# Substitutions in a minibinder against ribosomal protein bS20

The target is small ribosomal subunit protein bS20 from Xanthobacter autotrophicus.

Target sequence: MANTPSAKKAVRKIERRTEVNRSRRSRVRTYLRKLEDALTAGDATAATAAFQAAEPEIMRAVTKGVLHKNTASRKVSRLAARVKKLSAA

Starting binder sequence: SELEDALIKAVMSAAKLLVLTANYLEKKGIISKKQRKRKIKRIAKAANYLMWIIFDLEEELERAERSQ

The predicted pose of the binder on its target:
Amino acid sequence: MANTPSAKKAVRKIERRTEVNRSRRSRVRTYLRKLEDALTAGDATAATAAFQAAEPEIMRAVTKGVLHKNTASRKVSRLAARVKKLSAA
Amino acid sequence: SELEDALIKAVMSAAKLLVLTANYLEKKGIISKKQRKRKIKRIAKAANYLMWIIFDLEEELERAERSQ
């Protein structure tokens, strides 16, 4: 299989973008973990605050091309429902 | 995580092979430089989409581990 300099350059660009996007995804995961922890603890105030912080980061990741739009909508909807349920209790 | 890292490496390996194929087709004159550039953009987009699936699967695993 030919492994030309042009091919190596293109792969390196994709790999570099992947590394940047991996960092951006890690930030989103950190916010999601904080929210999940609050929901598990049953702390409605903490869960609401964590969701308010997480939602814009999730949506920003979509804008940056780090997270797929449909995945983001599903995550936000599910999390919002869980926060609402916890707050109503 | 080890699973996330392994899945990312698999996606990058596939992307590398697809890029090599596109470059080969251009080198042989089967596709133009413009067509190759478009195909490489599509490869990068597909790789990014698979990264979203990896993220989603990793979240499901974390959720399952917390339920136990």

All structures and binding effects described here are computed predictions, not measurements.

## Trial 1: W52D + F55D

The pair W52D + F55D comes out behind the starting design in the prediction and is dropped. Two aromatic residues on the binder's second helix become short acids. Neither design can be placed reliably on the target, so contacts cannot explain the result, though losing nonpolar surface is a plausible cost.

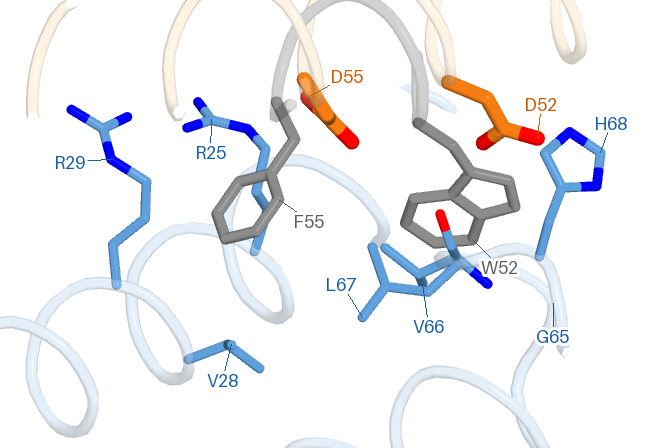
W52D + F55D, with old side chains in gray, new ones in orange and target residues, including Arg25, Arg29 and Gly65 to His68, in blue. Throughout, dashed lines are the polar contacts of just the one model drawn; the discussion ignores those that don't recur across predictions.

## Trial 2: M51Q

With M51Q, the design is expected to be a stronger binder than the start, and it becomes the current lead. The complex now has a defined arrangement, in which Gln51 on the binder's second helix hydrogen-bonds to target Thr18 and Arg25 and rests against that arginine. An amide probably suits this polar spot because it both donates and accepts hydrogen bonds, unlike methionine.

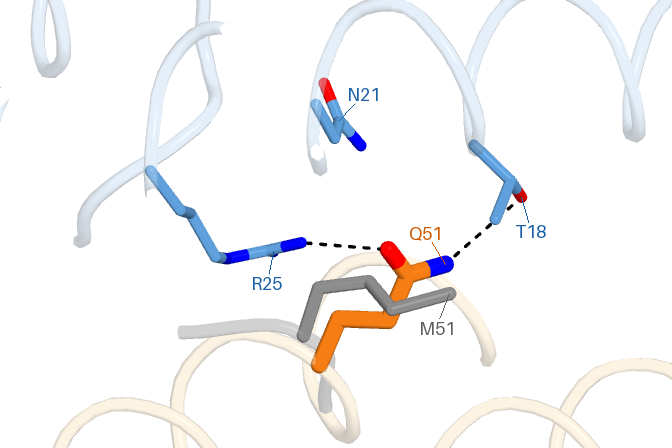
M51Q beside target Thr18, Asn21 and Arg25.

## Trial 3: I8L + K16L

Adding I8L + K16L gives a weaker predicted binder, so the current lead stays. On the binder's first helix, Leu8 meets target Arg22, whereas Ile8 only grazes Thr18. Leu16 still touches target Val11 but gives up the lysine's salt bridge to Glu15. That lost charge pair is a likely cost, although the substitutions are not tested separately.

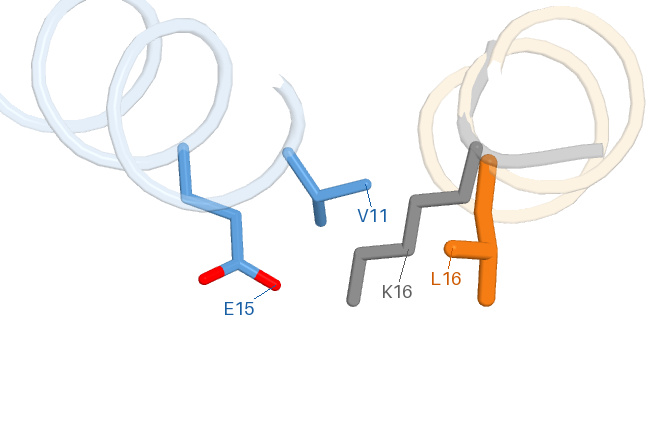
K16L with target Val11 and Glu15.

## Trial 4: V19I + E59Q

V19I + E59Q comes out about level with the current lead in the prediction and is not kept. The binder's larger Ile19 reaches target Ile14 as well as Val11. Its Gln59 loses the glutamate's salt bridge to target Arg29 and only brushes Leu32 and Lys75. The effects could cancel, or both could be small.

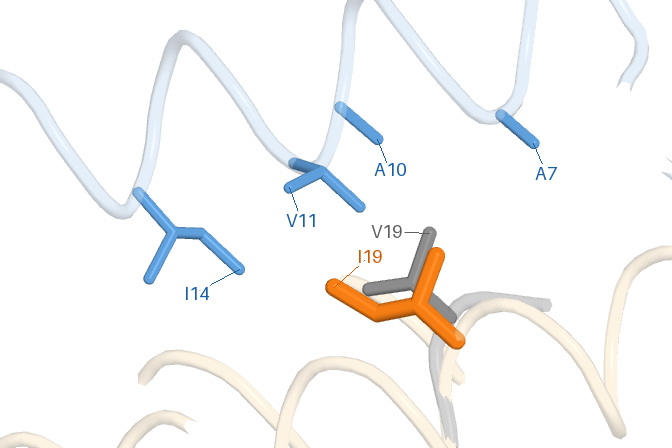
V19I among target Ala7, Ala10, Val11 and Ile14.

## Trial 5: Q51K

The Q51K variant is expected to be a weaker binder, and glutamine stays. Where binder Gln51 bonds to target Thr18 and Arg25, the lysine variant has no dependable placement. A positive side chain that cannot accept hydrogen bonds is presumably a poor neighbor for that arginine.

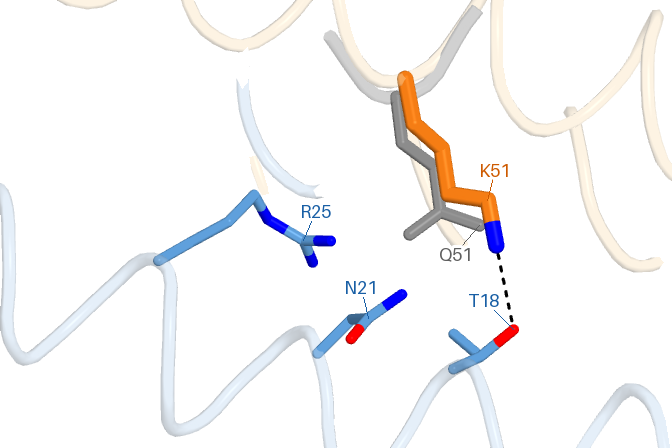
Q51K near target Thr18, Asn21 and Arg25.

## Trial 6: Q51I

Q51I falls far behind the current lead in the prediction. The binding arrangement is again uncertain, and isoleucine's branched hydrocarbon cannot reproduce the bonds to target Thr18 and Arg25. Since methionine, lysine and isoleucine all trail glutamine, the position appears to need a neutral, polar group.

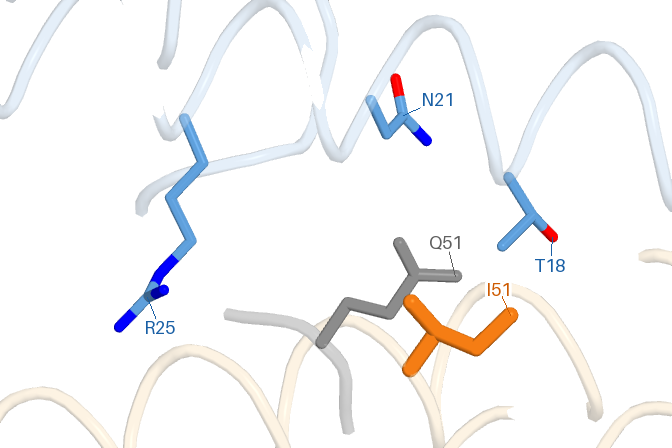
Q51I alongside target Thr18, Asn21 and Arg25.

## Trial 7: W52F

Predicted binding is essentially unchanged by W52F, which is not carried forward. Binder Trp52 lies against the target loop from Gly65 to His68, hydrogen-bonding to the backbone of Gly65 and Val66. Phenylalanine covers the same loop without those bonds, suggesting that they bring little net benefit.

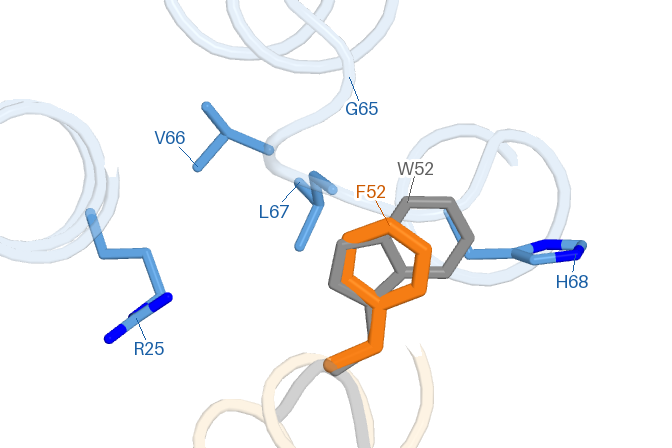
W52F with target Arg25 and Gly65 to His68.

## Trial 8: N23V

N23V also makes no clear difference to the prediction, and the current lead stands. On the binder's first helix, Val23 retains the asparagine's contact with target Ala7 and adds Thr4, while binder Arg36 loses a hydrogen bond to target Ser6. A small nonpolar side chain seems to offer no overall advantage here.

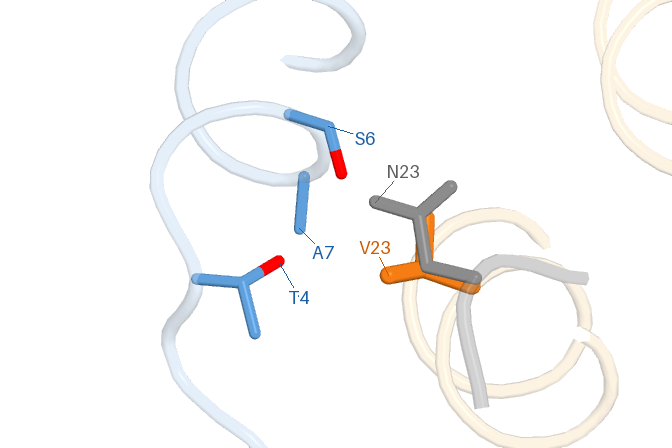
N23V beside target Thr4, Ser6 and Ala7.

## Trial 9: Q35E

With Q35E, the design is expected to bind about as well as the current lead, which remains in place. Neither side chain at this position on the binder's second helix makes lasting contact with the target, which probably explains why the charge is tolerated. New contacts elsewhere, including a salt bridge from binder Asp56 to target Lys75, bring no evident gain.

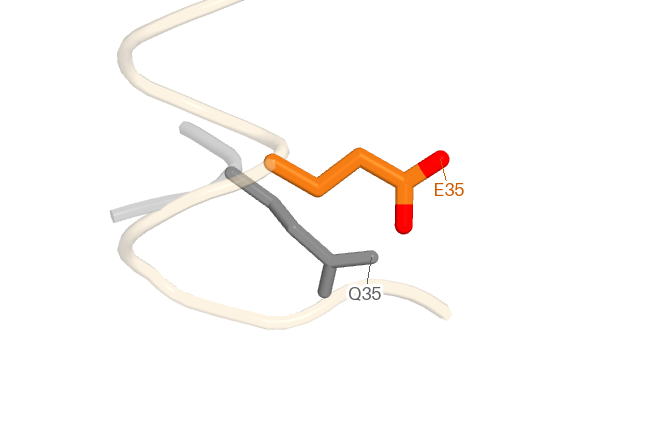
Q35E, with no target residue close enough to be drawn.

## Trial 10: E59Q

On its own, E59Q roughly ties with the current lead in the prediction and is set aside. Binder residue 59 exchanges its salt bridge to target Arg29 for contact with Leu32, and the binder's Trp52 and Phe55 change some partners. The bridge therefore looks replaceable, and the earlier tie probably hides no large effect of V19I.

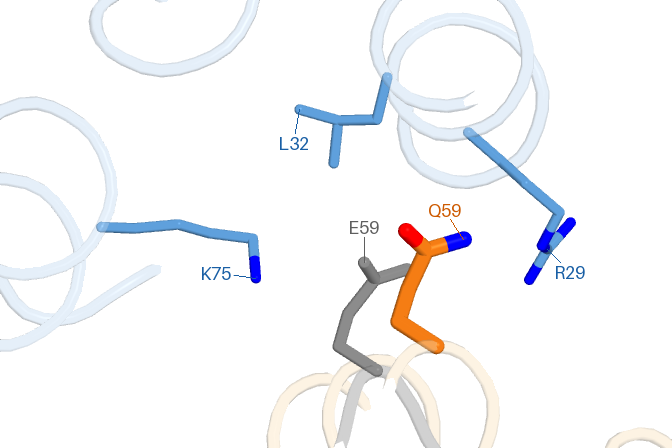
E59Q among target Arg29, Leu32 and Lys75.

## Trial 11: W52E

W52E comes out ahead in the prediction and joins M51Q in the current lead. Binder Glu52 sits against target Gly65, Val66 and Leu67 without the tryptophan's hydrogen bonds. Elsewhere, binder Val19 and Phe55 pick up target Ala7 and Val28, respectively.

Because phenylalanine changes little here while glutamate helps, the benefit may come from placing a negative charge near a strongly basic target. Glu52 makes no salt bridge, however, so the contacts do not establish this.

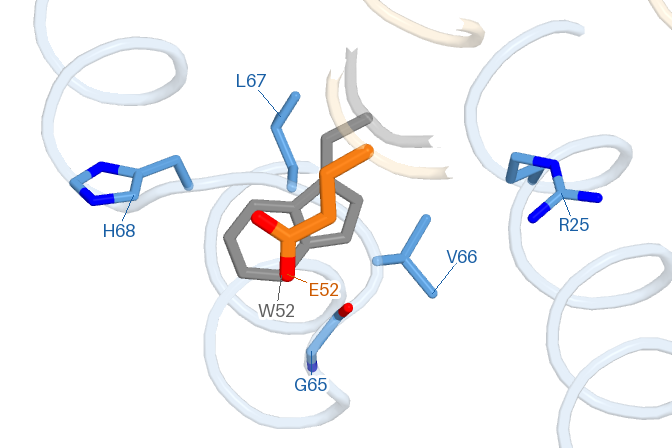
W52E near target Arg25 and Gly65 to His68.

## Trial 12: T21W + A44I

The T21W + A44I variant is expected to be a much weaker binder and is discarded. In the current lead, binder Thr21 skims target Met1 and binder Ala44 fits against target Ile14. With both enlarged, the binder no longer docks in a well-defined way. Crowding at the interface or between the binder's helices is plausible, but neither substitution can be blamed individually.

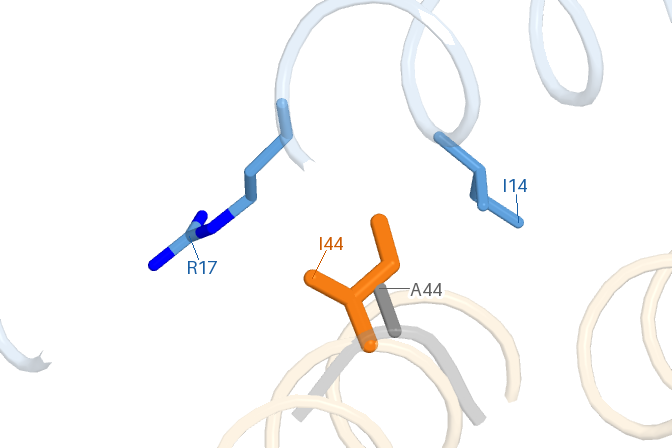
A44I with target Ile14 and Arg17.

## Trial 13: I8Q

In the prediction, I8Q lands behind the current lead, which is retained. Binder Ile8 makes only glancing contact with target Thr18 and Arg25, and Gln8 is similarly loose against Arg22. Although binder Asn48 gains a hydrogen bond to target Arg25, the binder's Val19, Leu20 and Gln51 lose packing against target Ala7, Asn3 and Thr18, respectively. The cost may lie in these scattered losses.

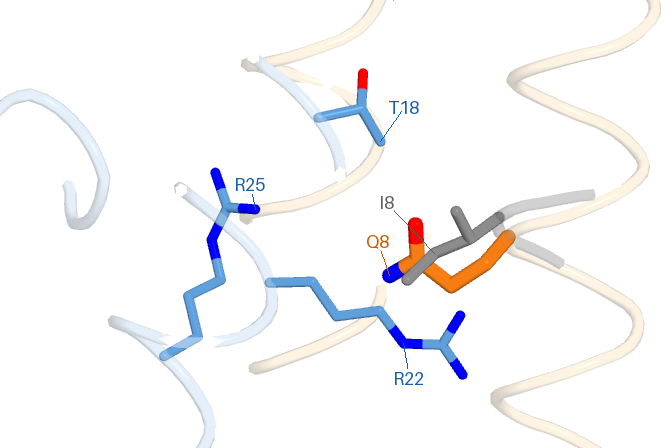
I8Q beside target Thr18, Arg22 and Arg25.

## Trial 14: I8Q + N23F

I8Q + N23F comes out far ahead in the prediction, and both substitutions enter the current lead. Binder Phe23 gives up the asparagine's hydrogen bond to target Thr4 and spreads across Ser6, Ala7 and Ala10, while binder Gln8 settles against target Arg22. Contacts shift along the binder's first helix: Met12 moves from target Ile14 to Glu19, Ala15 gains target Ile14, and Val19 moves from target Ala7 to Ala10.

Since I8Q alone is unfavorable, N23F appears to drive the gain, though it may depend on Gln8. The small side chains on this stretch of target helix probably leave room for a broad ring, covering surface that valine is too short to reach.

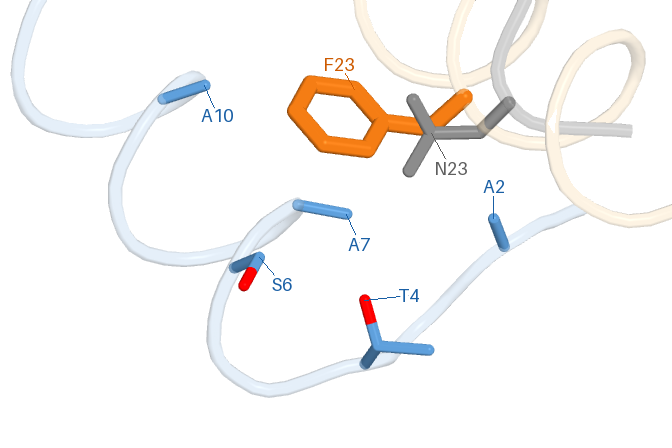
N23F with target Thr4, Ser6, Ala7 and Ala10.

## Trial 15: F55Q

A much weaker binder is expected from F55Q, so phenylalanine stays. Binder Phe55 lies against target Arg25 and Arg29, whose long chains and flat charged groups are good partners for an aromatic ring. Gln55 hydrogen-bonds to target Arg25 and Ser26 but loses Arg29, and the recently gained contacts of binder Met12, Ala15 and Val19 disappear. The new polar bonds apparently cannot replace the ring's packing.

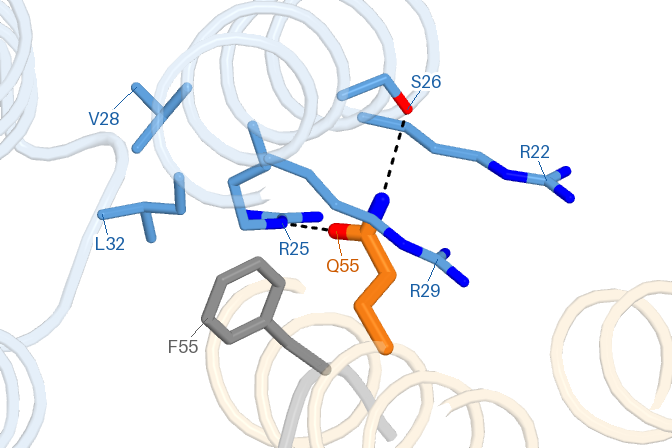
F55Q among target Arg25, Ser26, Val28 and Arg29.

## Trial 16: I43L

I43L puts the design far behind the current lead in the prediction and is not adopted. Ile43, on the binder's second helix, nestles against target Ile14, which leucine hardly reaches. Binder Ala15 and Val19 also lose that target residue, while binder Met12 returns to it. The two side chains are isomers, so the branching pattern probably matters for organizing this hydrophobic cluster.

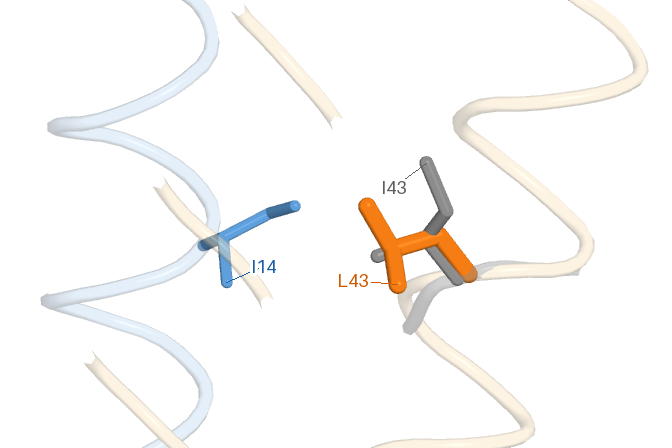
I43L next to target Ile14.

## The design with I8Q + N23F + M51Q + W52E

The best design overall carries I8Q + N23F + M51Q + W52E. It is expected to be a far stronger binder than the start, and its interface is modelled with confidence.

Final binder sequence: SELEDALQKAVMSAAKLLVLTAFYLEKKGIISKKQRKRKIKRIAKAANYLQEIIFDLEEELERAERSQ

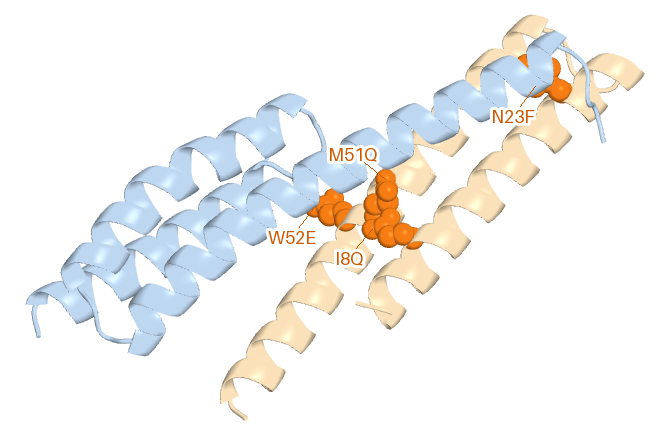
The whole final complex, with the target in pale blue, the binder in pale orange and the side chains of I8Q + N23F + M51Q + W52E as orange spheres.

Against the target helix from Ser6 to Ile14, the predictions favor closely fitted nonpolar side chains: an aromatic ring at binder position 23, tested alongside Gln8, and isoleucine at 43, with Ala15 and Val19 completing the cluster. Around target Thr18, Arg25 and Arg29, they favor a neutral amide at binder position 51 and an aromatic ring at 55. Glutamate is preferred at binder position 52, where it ends up hydrogen-bonded to the backbone of target His68.

Modelled salt bridges line the interface, linking binder Glu4 and Asp5 to target Arg22, and binder Lys16, Glu59, Glu62 and Arg66 to target Glu15, Lys75, Arg33 and Asp37, respectively. The binder's Lys16 may be worth preserving, whereas its charge at 59 appears dispensable in an earlier lead. The predictions argue against methionine, lysine or isoleucine at binder position 51, glutamine at 55, aspartates at both 52 and 55, added bulk at 21 and 44 together, and even the conservative change to leucine at 43.